# Reading the interface between a minibinder and GreA

Our target is the bacterial transcription elongation factor GreA.

Here is its sequence: MVNDKVLLTEEGYKKLVEELKYLKEVKKKEVAERIAEARSMGDLSENSEYHAAKEEMAHVEDRIRTLENLLDNAEIIDTSSLDLDKVVVGVTVTLKDLNRGKVKKYTLVGNHEEVDIYSGKISTDSSLGKAILGKSVGDIVEFVSPSGKLMRYEIMEISLG

And here is our starting minibinder: QNDYGIDEEEIEELKEEVTEVYGVPYGEEMLRFLKRQMEKYKDVNPRYYYLLKKLYERVEADQ

In silico complex, binder last:
Amino acid sequence: MVNDKVLLTEEGYKKLVEELKYLKEVKKKEVAERIAEARSMGDLSENSEYHAAKEEMAHVEDRIRTLENLLDNAEIIDTSSLDLDKVVVGVTVTLKDLNRGKVKKYTLVGNHEEVDIYSGKISTDSSLGKAILGKSVGDIVEFVSPSGKLMRYEIMEISLG
Amino acid sequence: QNDYGIDEEEIEELKEEVTEVYGVPYGEEMLRFLKRQMEKYKDVNPRYYYLLKKLYERVEADQ
Repeated sequence: MVNDKVLLTEEGYKKLVEELKYLKEVKKKEVAERIAEARSMGDLSENSEYHAAKEEMAHVEDRIRTLENLLDNAEIIDTSSLDLDKVVVGVTVTLKDLNRGKVKKYTLVGNHEEVDIYSGKISTDSSLGKAILGKSVGDIVEFVSPSGKLMRYEIMEISLG
Repeated sequence: QNDYGIDEEEIEELKEEVTEVYGVPYGEEMLRFLKRQMEKYKDVNPRYYYLLKKLYERVEADQ
């Protein structure tokens, strides 16, 4: 990756640091204990449980590496000084779905790891995120979704949350 | 009730949000995405967890 700087809010940074700490201090230890227990139990039991625990450890270590790389390349945005004239990482955008007439709020985040449907966090890498980045209140954005549908939104408001 | 008042319309709305807004294709990629979301909310928001689970089961059955 040539340019892999990741823009995070302070809160986003702290959440990812907390996840990294949990993985390193709790989850990795828990899985290591499962591996040790599987090794002590004998050939038949050790075979299936050992391989399952080893696979889980590999996933945990991969997640750790991902978070470490992301945090090492993180640039924290000072949201208290943001100019709300344009959509940038860290702002909440109120969008009107022009096809359906519904209004929803989304918070734009700088990477896939912060994406969260429940809290409305959408990444700059998504089709919608790409379409609204840099836009202003009153702009109409259009993009073709993965299913081939033409999606149309109007930017109604840019806020801090 | 154990269904938390979740109906078919709510499940369909979640599916559309995931595919059309978040850009996650229906199928195996959606299963992985939903599983990650479910793990985040299992003990935090049981109703939301159940909604995610209902969609997950539908996608899984279609595979």

Every structure and effect on binding here is a computed estimate, untested by experiment.

## Step 1: Glu13Arg + Glu20Arg + Gln37Arg

On binder helix 1, Glu13 grazes target Lys102, while Glu20 hydrogen-bonds to target Ser145 and Ser147. On helix 2, Gln37 bonds to the target's Ile117 backbone. We would expect this variant to bind far more weakly than the start. It finds no reliable pose, perhaps because the arginines disrupt those bonds.

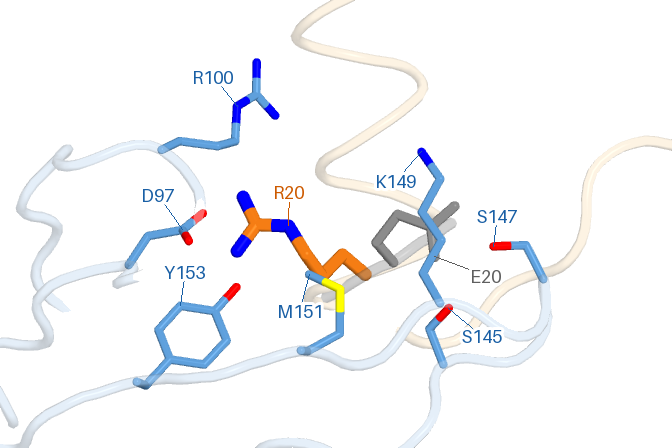
Glu20Arg, overlaid on the earlier pose near target Ser145 and Ser147, with the old side chain gray, the new orange and target residues blue. These views use one predicted model apiece and draw its polar contacts as dashes; the text follows the consensus of the predictions, so the two can differ.

## Step 2: Glu17Asp + Tyr22Trp

On helix 1, Glu17 pairs with target Lys104 and hydrogen-bonds to target Tyr106. Tyr22 rests on the target's hydrophobic patch of Val115, Ile117 and Ile122. Introducing these substitutions lowers predicted binding. Asp17 forms salt bridges with target Arg100 and Lys104 but misses Tyr106, while Trp22 shifts away from target Val115. Either change could be responsible.

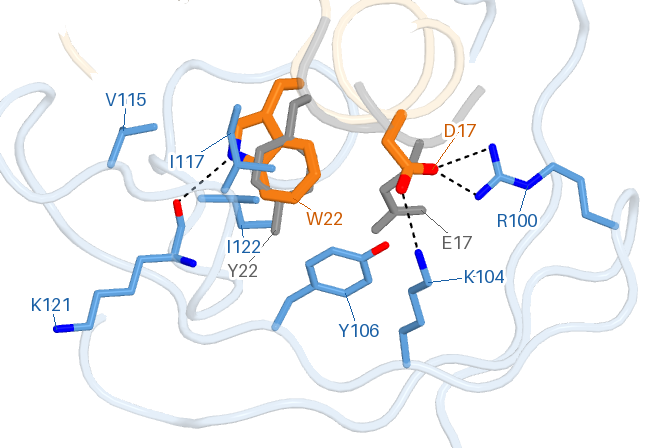
Glu17Asp + Tyr22Trp among target Arg100, Lys104, Tyr106 and Ile117.

## Step 3: Glu20His + Val21Leu + Tyr22Arg

Now take three binder neighbors: Glu20 at the target's serines, Val21 against target Tyr106 and Leu128, and Tyr22 on the patch. As a result of these substitutions, computed affinity falls sharply. No convincing pose emerges; lost hydrogen bonds and a charge facing hydrophobic residues are plausible causes.

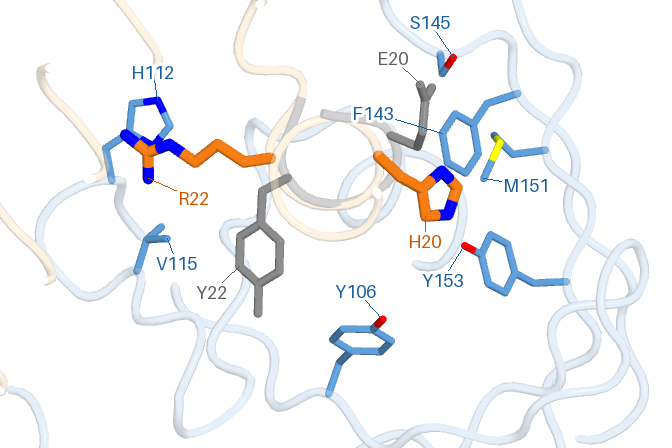
Glu20His + Tyr22Arg, overlaid on the earlier pose near target Tyr106, Val115 and Ser145.

## Step 4: Glu13Asn + Glu20Leu + Tyr22Trp

Binder Glu13 is peripheral, whereas Tyr22 covers the patch and Glu20 lies against target Met151 as well as the serines. We would expect much weaker binding than with the running best. The placement is uncertain, though leucine's inability to make glutamate's hydrogen bonds may contribute.

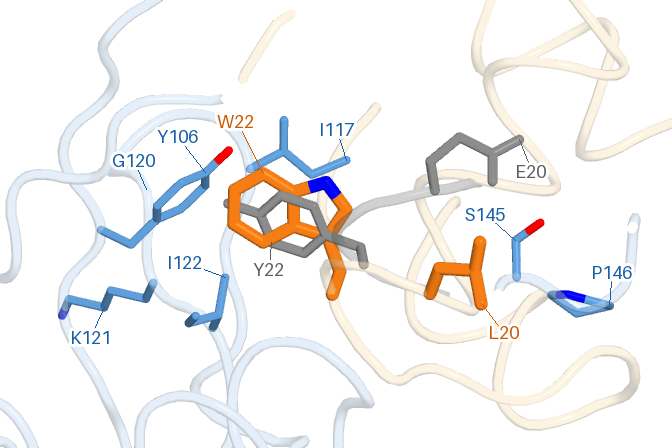
Glu20Leu + Tyr22Trp near target Ile117, Ile122 and Ser145.

## Step 5: Tyr22Lys

Here only the binder's ring on the hydrophobic patch changes. Introducing lysine is predicted to lower binding. With no dependable pose, we can only infer that this patch offers a charged group little in exchange for the water it gives up.

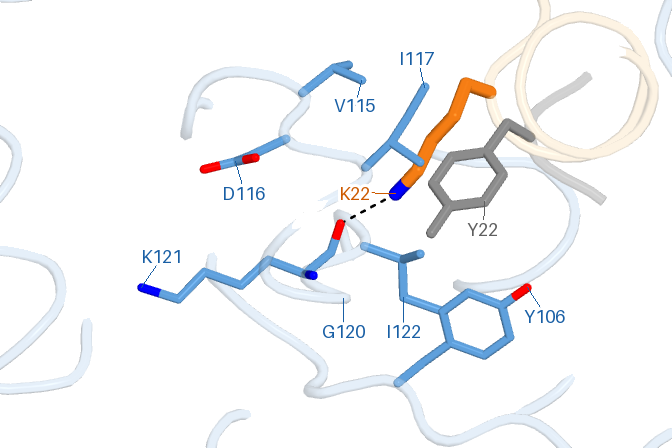
Tyr22Lys beside target Val115, Ile117 and Ile122.

## Step 6: Leu14Asp + Val21Lys + Phe33Trp

Binder Leu14 brushes target Ile117, Val21 meets target Tyr106 and Leu128, and Phe33, on helix 2, covers target Val115 and Ile117. With these substitutions, modeled affinity decreases. The pose is unresolved, but we might suspect the two charges replacing nonpolar side chains.

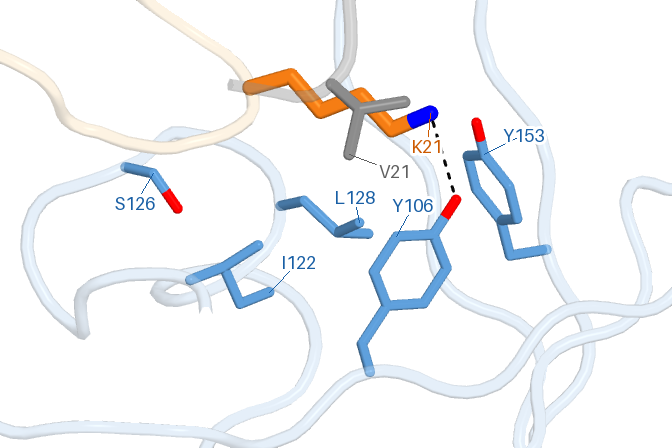
Val21Lys near target Tyr106, Ile122 and Leu128.

## Step 7: Lys40Glu

Lys40, on helix 2, forms a salt bridge with target Asp116. We would expect the charge-reversed variant to bind about as tightly as the running best. Glu40 sits near the like-charged Asp116 but pairs with target Lys15, which may compensate. We keep lysine.

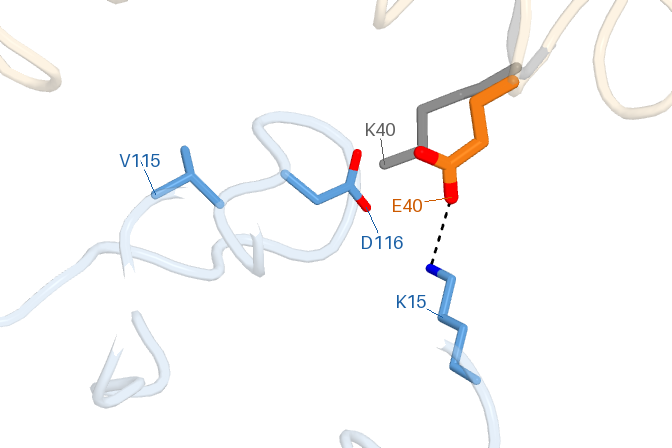
Lys40Glu with target Lys15 and Asp116.

## Step 8: Glu17Leu + Val18Trp + Phe33Ile

Binder Glu17 holds target Lys104 and Tyr106, Val18 skims target Ile117, and Phe33 lies on the patch. Introducing this trio lowers predicted binding. Trp18 settles against Ile117, but Leu17 loses the glutamate's partners and Ile33 makes no lasting contact. Binder Glu20 and Val21 lose some packing too, so the losses apparently outweigh the gain.

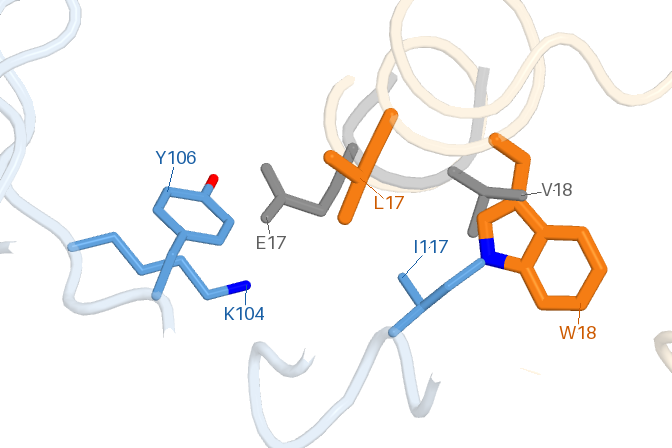
Glu17Leu + Val18Trp near target Lys104, Tyr106 and Ile117.

## Step 9: Gln37Arg + Tyr41Arg

On helix 2, Gln37 bonds to the target backbone, while Tyr41 hydrogen-bonds to target Asp116 and leans on target Tyr118. As a result of the two arginines, computed affinity decreases. Arg41 does pair with Asp116, but Arg37 loses the backbone bond, and binder Asn45 loses its bond to Tyr118. The salt bridge seems insufficient compensation.

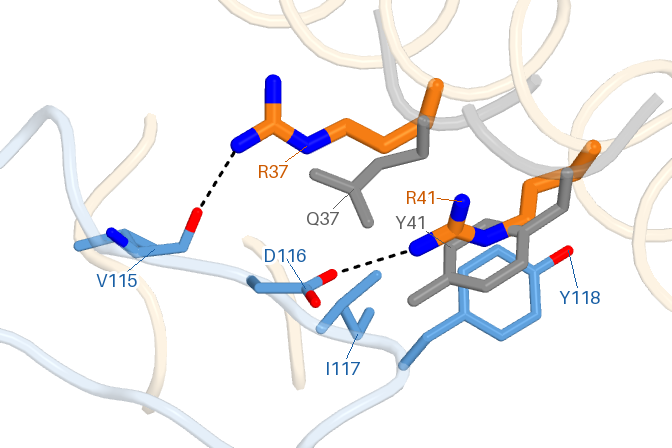
Gln37Arg + Tyr41Arg along target Asp116, Ile117 and Tyr118.

## Step 10: Tyr22Asn

Consider again the binder's tyrosine against target Val115, Ile117 and Ile122. We would expect the asparagine variant to bind more tightly, and it replaces the start as the running best.

Asn22 only brushes the patch, and binder Asn45 loses its bond to target Tyr118. But look at the neighbors: binder Val21 gains a backbone-to-backbone hydrogen bond with target Leu128, and binder Pro25 meets target Pro146. A small, neutral residue may let this segment settle closer.

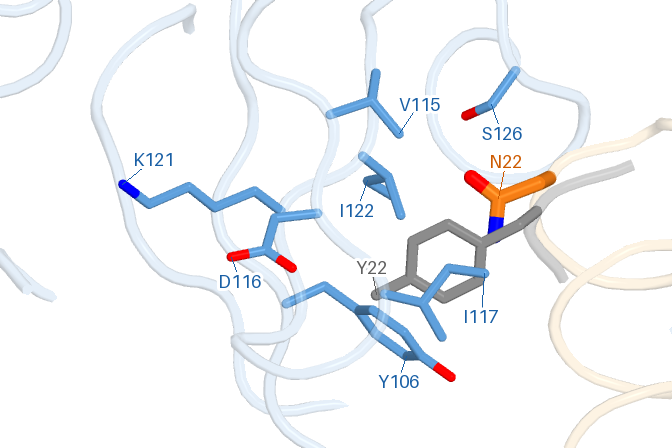
Tyr22Asn among target Val115, Ile117, Ile122 and Ser126.

## Step 11: Val24Ala + Arg36Met

Val24, in a binder loop, grazes target Pro146; Arg36, on helix 2, faces the like-charged target Arg63. Introducing these substitutions leaves predicted binding about the same, and neither is kept. Met36 scarcely reaches target His112 and Ala24 has no stable partner, so any relief from repulsion apparently buys little.

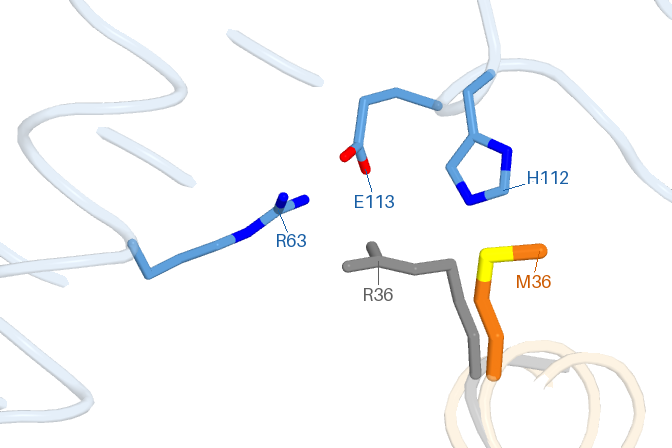
Arg36Met near target Arg63, His112 and Glu113.

## Step 12: Asn22Tyr + Arg36Phe + Tyr48Phe

Binder Asn22 skims the patch, Arg36 still faces target Arg63, and Tyr48, on helix 3, rests on target Tyr118. With these substitutions, modeled affinity increases, and all three enter the running best.

Tyr22 covers the patch again and bonds to the target's Asp116 backbone. Phe36 lies against target Glu113, and Phe48 reaches both target Ile117 and Tyr118. Broader packing and less repulsion probably help, but we cannot credit any single substitution or rank tyrosine above asparagine.

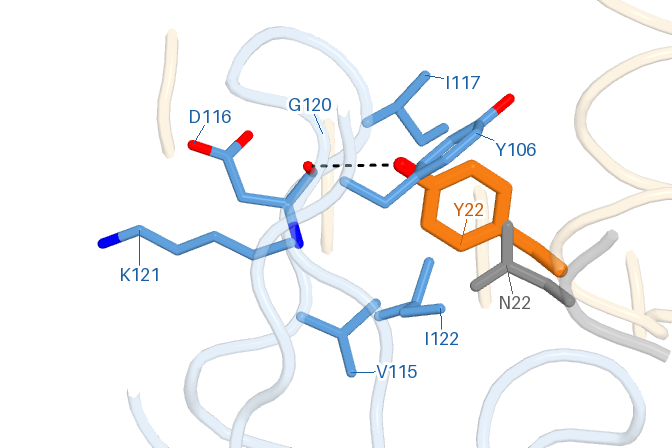
Asn22Tyr with target Val115, Asp116, Ile117 and Ile122.

## Step 13: Glu20Gln + Tyr41Glu + Phe48Trp

Binder Glu20 bonds to the target's serines, Tyr41 bonds to target Asp116, and Phe48 covers target Ile117 and Tyr118. We would expect this variant to bind far more weakly. Trp48 keeps the same partners, but Gln20 loses the serine bonds and Glu41 puts negative charge beside Asp116. Both polar sites probably suffer.

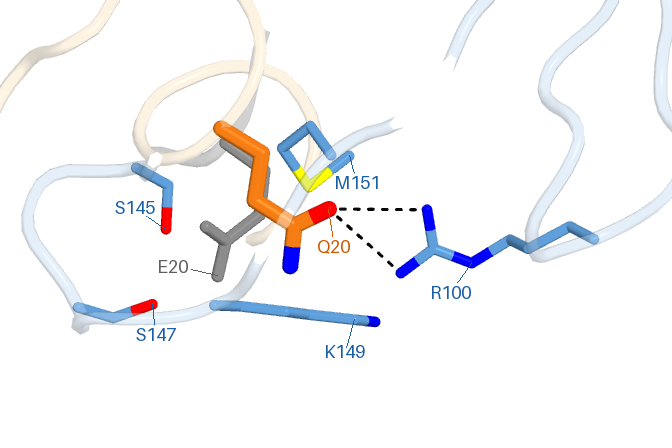
Glu20Gln near target Ser145, Ser147 and Met151.

## Step 14: Glu16Arg + Glu39Asp

Glu16, on helix 1, pairs with target Arg100; Glu39, on helix 2, has no regular partner. Introducing these substitutions raises predicted binding, giving us a new running best.

Arg16 lies against Arg100 despite their like charges, while binder Glu13 takes over the salt bridge. Asp39 hydrogen-bonds to target His59. These gains may outweigh the repulsion, including that of binder Lys40 now nearing target Arg63, though we cannot separate the two substitutions.

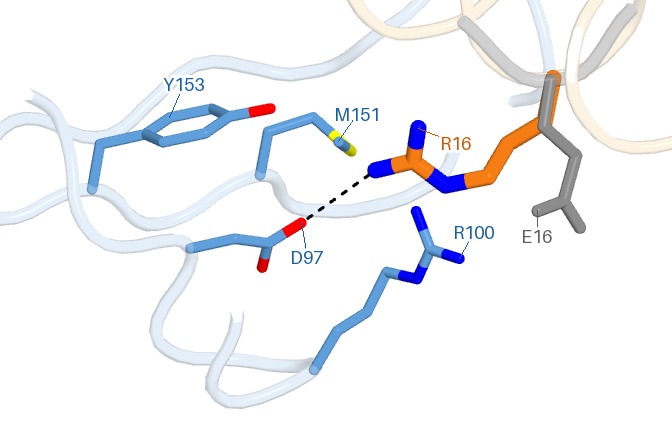
Glu16Arg beside target Asp97 and Arg100.

## Step 15: Arg16Ile + Thr19Leu

Binder Arg16 rests on target Arg100, and Thr19 lightly touches the target's Ser145 to Ser147 stretch. After both substitutions, computed affinity roughly holds. Ile16 still meets Arg100, Leu19 meets target Pro146, and binder Glu13 gains a salt bridge with target Lys102. These contacts bring no evident advantage, and the running best stands.

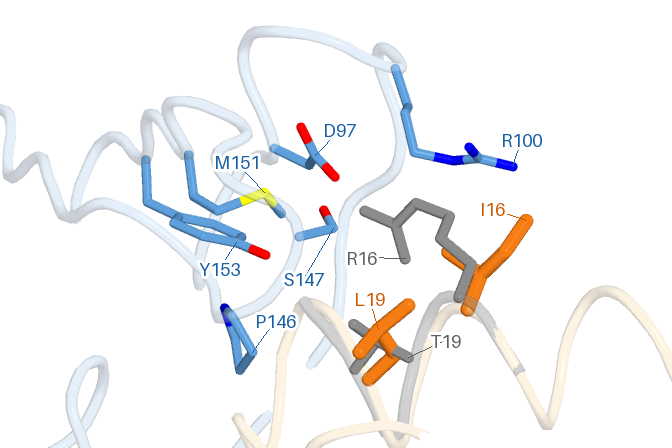
Arg16Ile + Thr19Leu near target Arg100 and Pro146.

## Step 16: Lys40Val + Tyr41Phe + Phe48Trp

Binder Lys40 now bonds to the target's Glu113 backbone, Tyr41 bonds to target Asp116, and Phe48 touches target Ile117 and Tyr118. We would expect much weaker binding from this variant. Both rings keep their packing partners, but those hydrogen bonds vanish, as do the ones from binder Tyr22 and Asp39. Lost polar groups or tryptophan's bulk could be responsible.

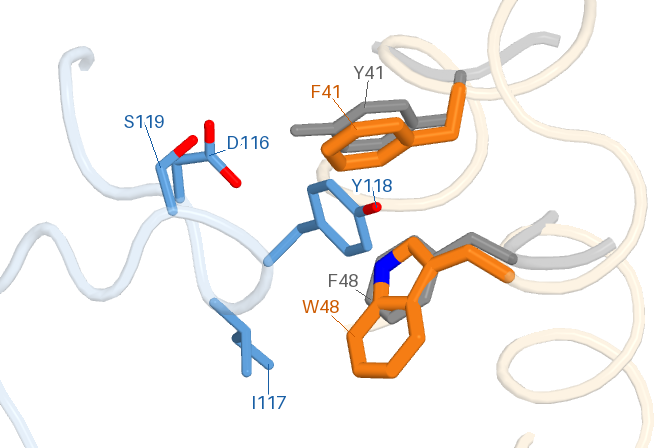
Tyr41Phe + Phe48Trp against target Asp116, Ile117 and Tyr118.

## Step 17: Thr19Val

Thr19, on helix 1, just reaches target Pro146 and its flanking serines. Introducing valine leaves predicted binding essentially intact. Val19 rests against the proline, as leucine does, suggesting that this contact adds little. Threonine stays.

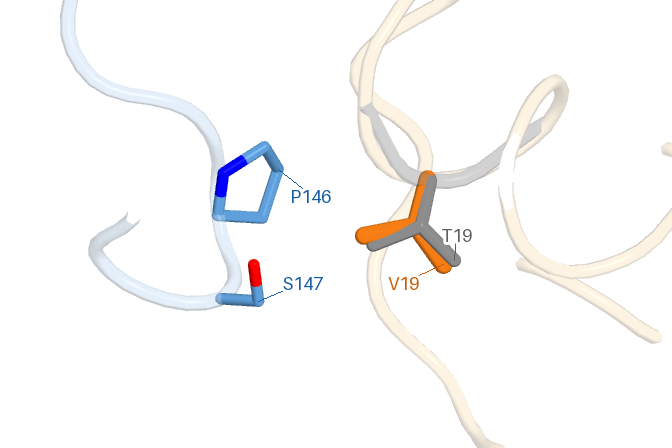
Thr19Val beside target Pro146 and Ser147.

## Step 18: Tyr22Glu + Phe33Pro + Tyr41Ile

These three binder rings line the target's Val115 to Tyr118 stretch. As a result of replacing them, modeled affinity drops steeply. Glu22 bonds to the target's Tyr118 backbone but leaves the patch, Pro33 hardly reaches target Ile117, and Ile41 loses steady contact. Lost packing is a likely cause, and proline may also distort helix 2.

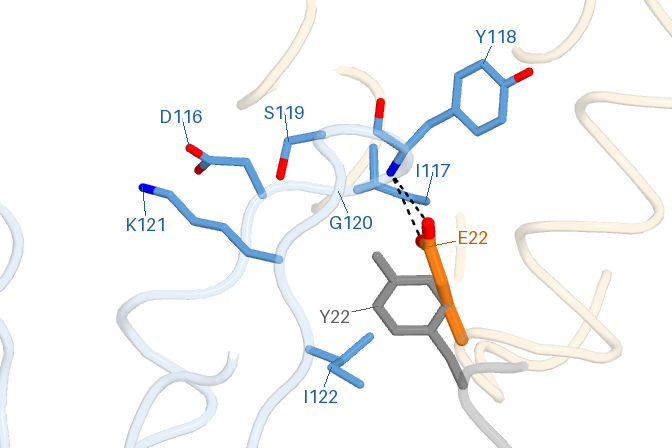
Tyr22Glu near target Ile117, Tyr118 and Ile122.

## What GreA wants from a binder

The best design overall comes from step 14 and is predicted to bind far better than the start. It carries Glu16Arg + Arg36Phe + Glu39Asp + Tyr48Phe.

Here is its sequence: QNDYGIDEEEIEELKREVTEVYGVPYGEEMLRFLKFQMDKYKDVNPRFYYLLKKLYERVEADQ

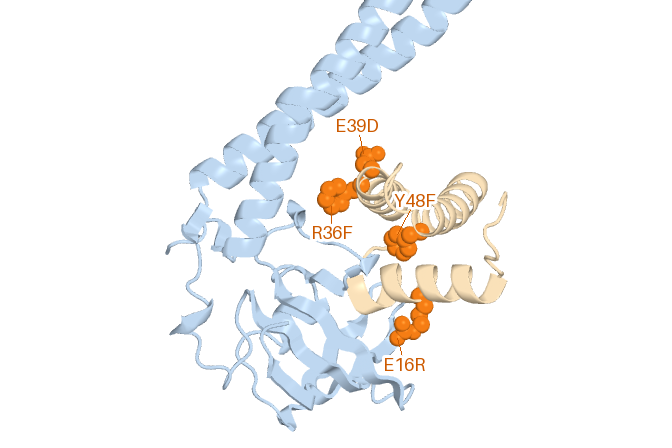
The final complex, with the target pale blue, the binder pale orange and side chains that differ from the start as orange spheres.

So what do the predictions favor? On binder helix 1, they favor Glu17 reaching target Lys104 and Tyr106, Glu20 bonding to the target's serines, and a nonpolar Val21. Position 22 does well with neutral tyrosine or asparagine, while position 19 tolerates modest hydrophobic replacements.

Around target Val115 to Tyr118, they favor phenylalanines at binder positions 33 and 48, with hydrogen bonds from Gln37 and Tyr41. Binder Phe36 and Asp39 extend the interface, and Arg16 accompanies a salt bridge from Glu13 to target Arg100.

They disfavor charge facing the hydrophobic patch, stripping away the aromatic rings, and giving up the hydrogen bonds at positions 17, 20, 37 and 41. Tryptophan at 22 or 48 appears only in variants predicted to be weaker. Most of these preferences come from combined substitutions, so we should trust the pattern more than any single assignment.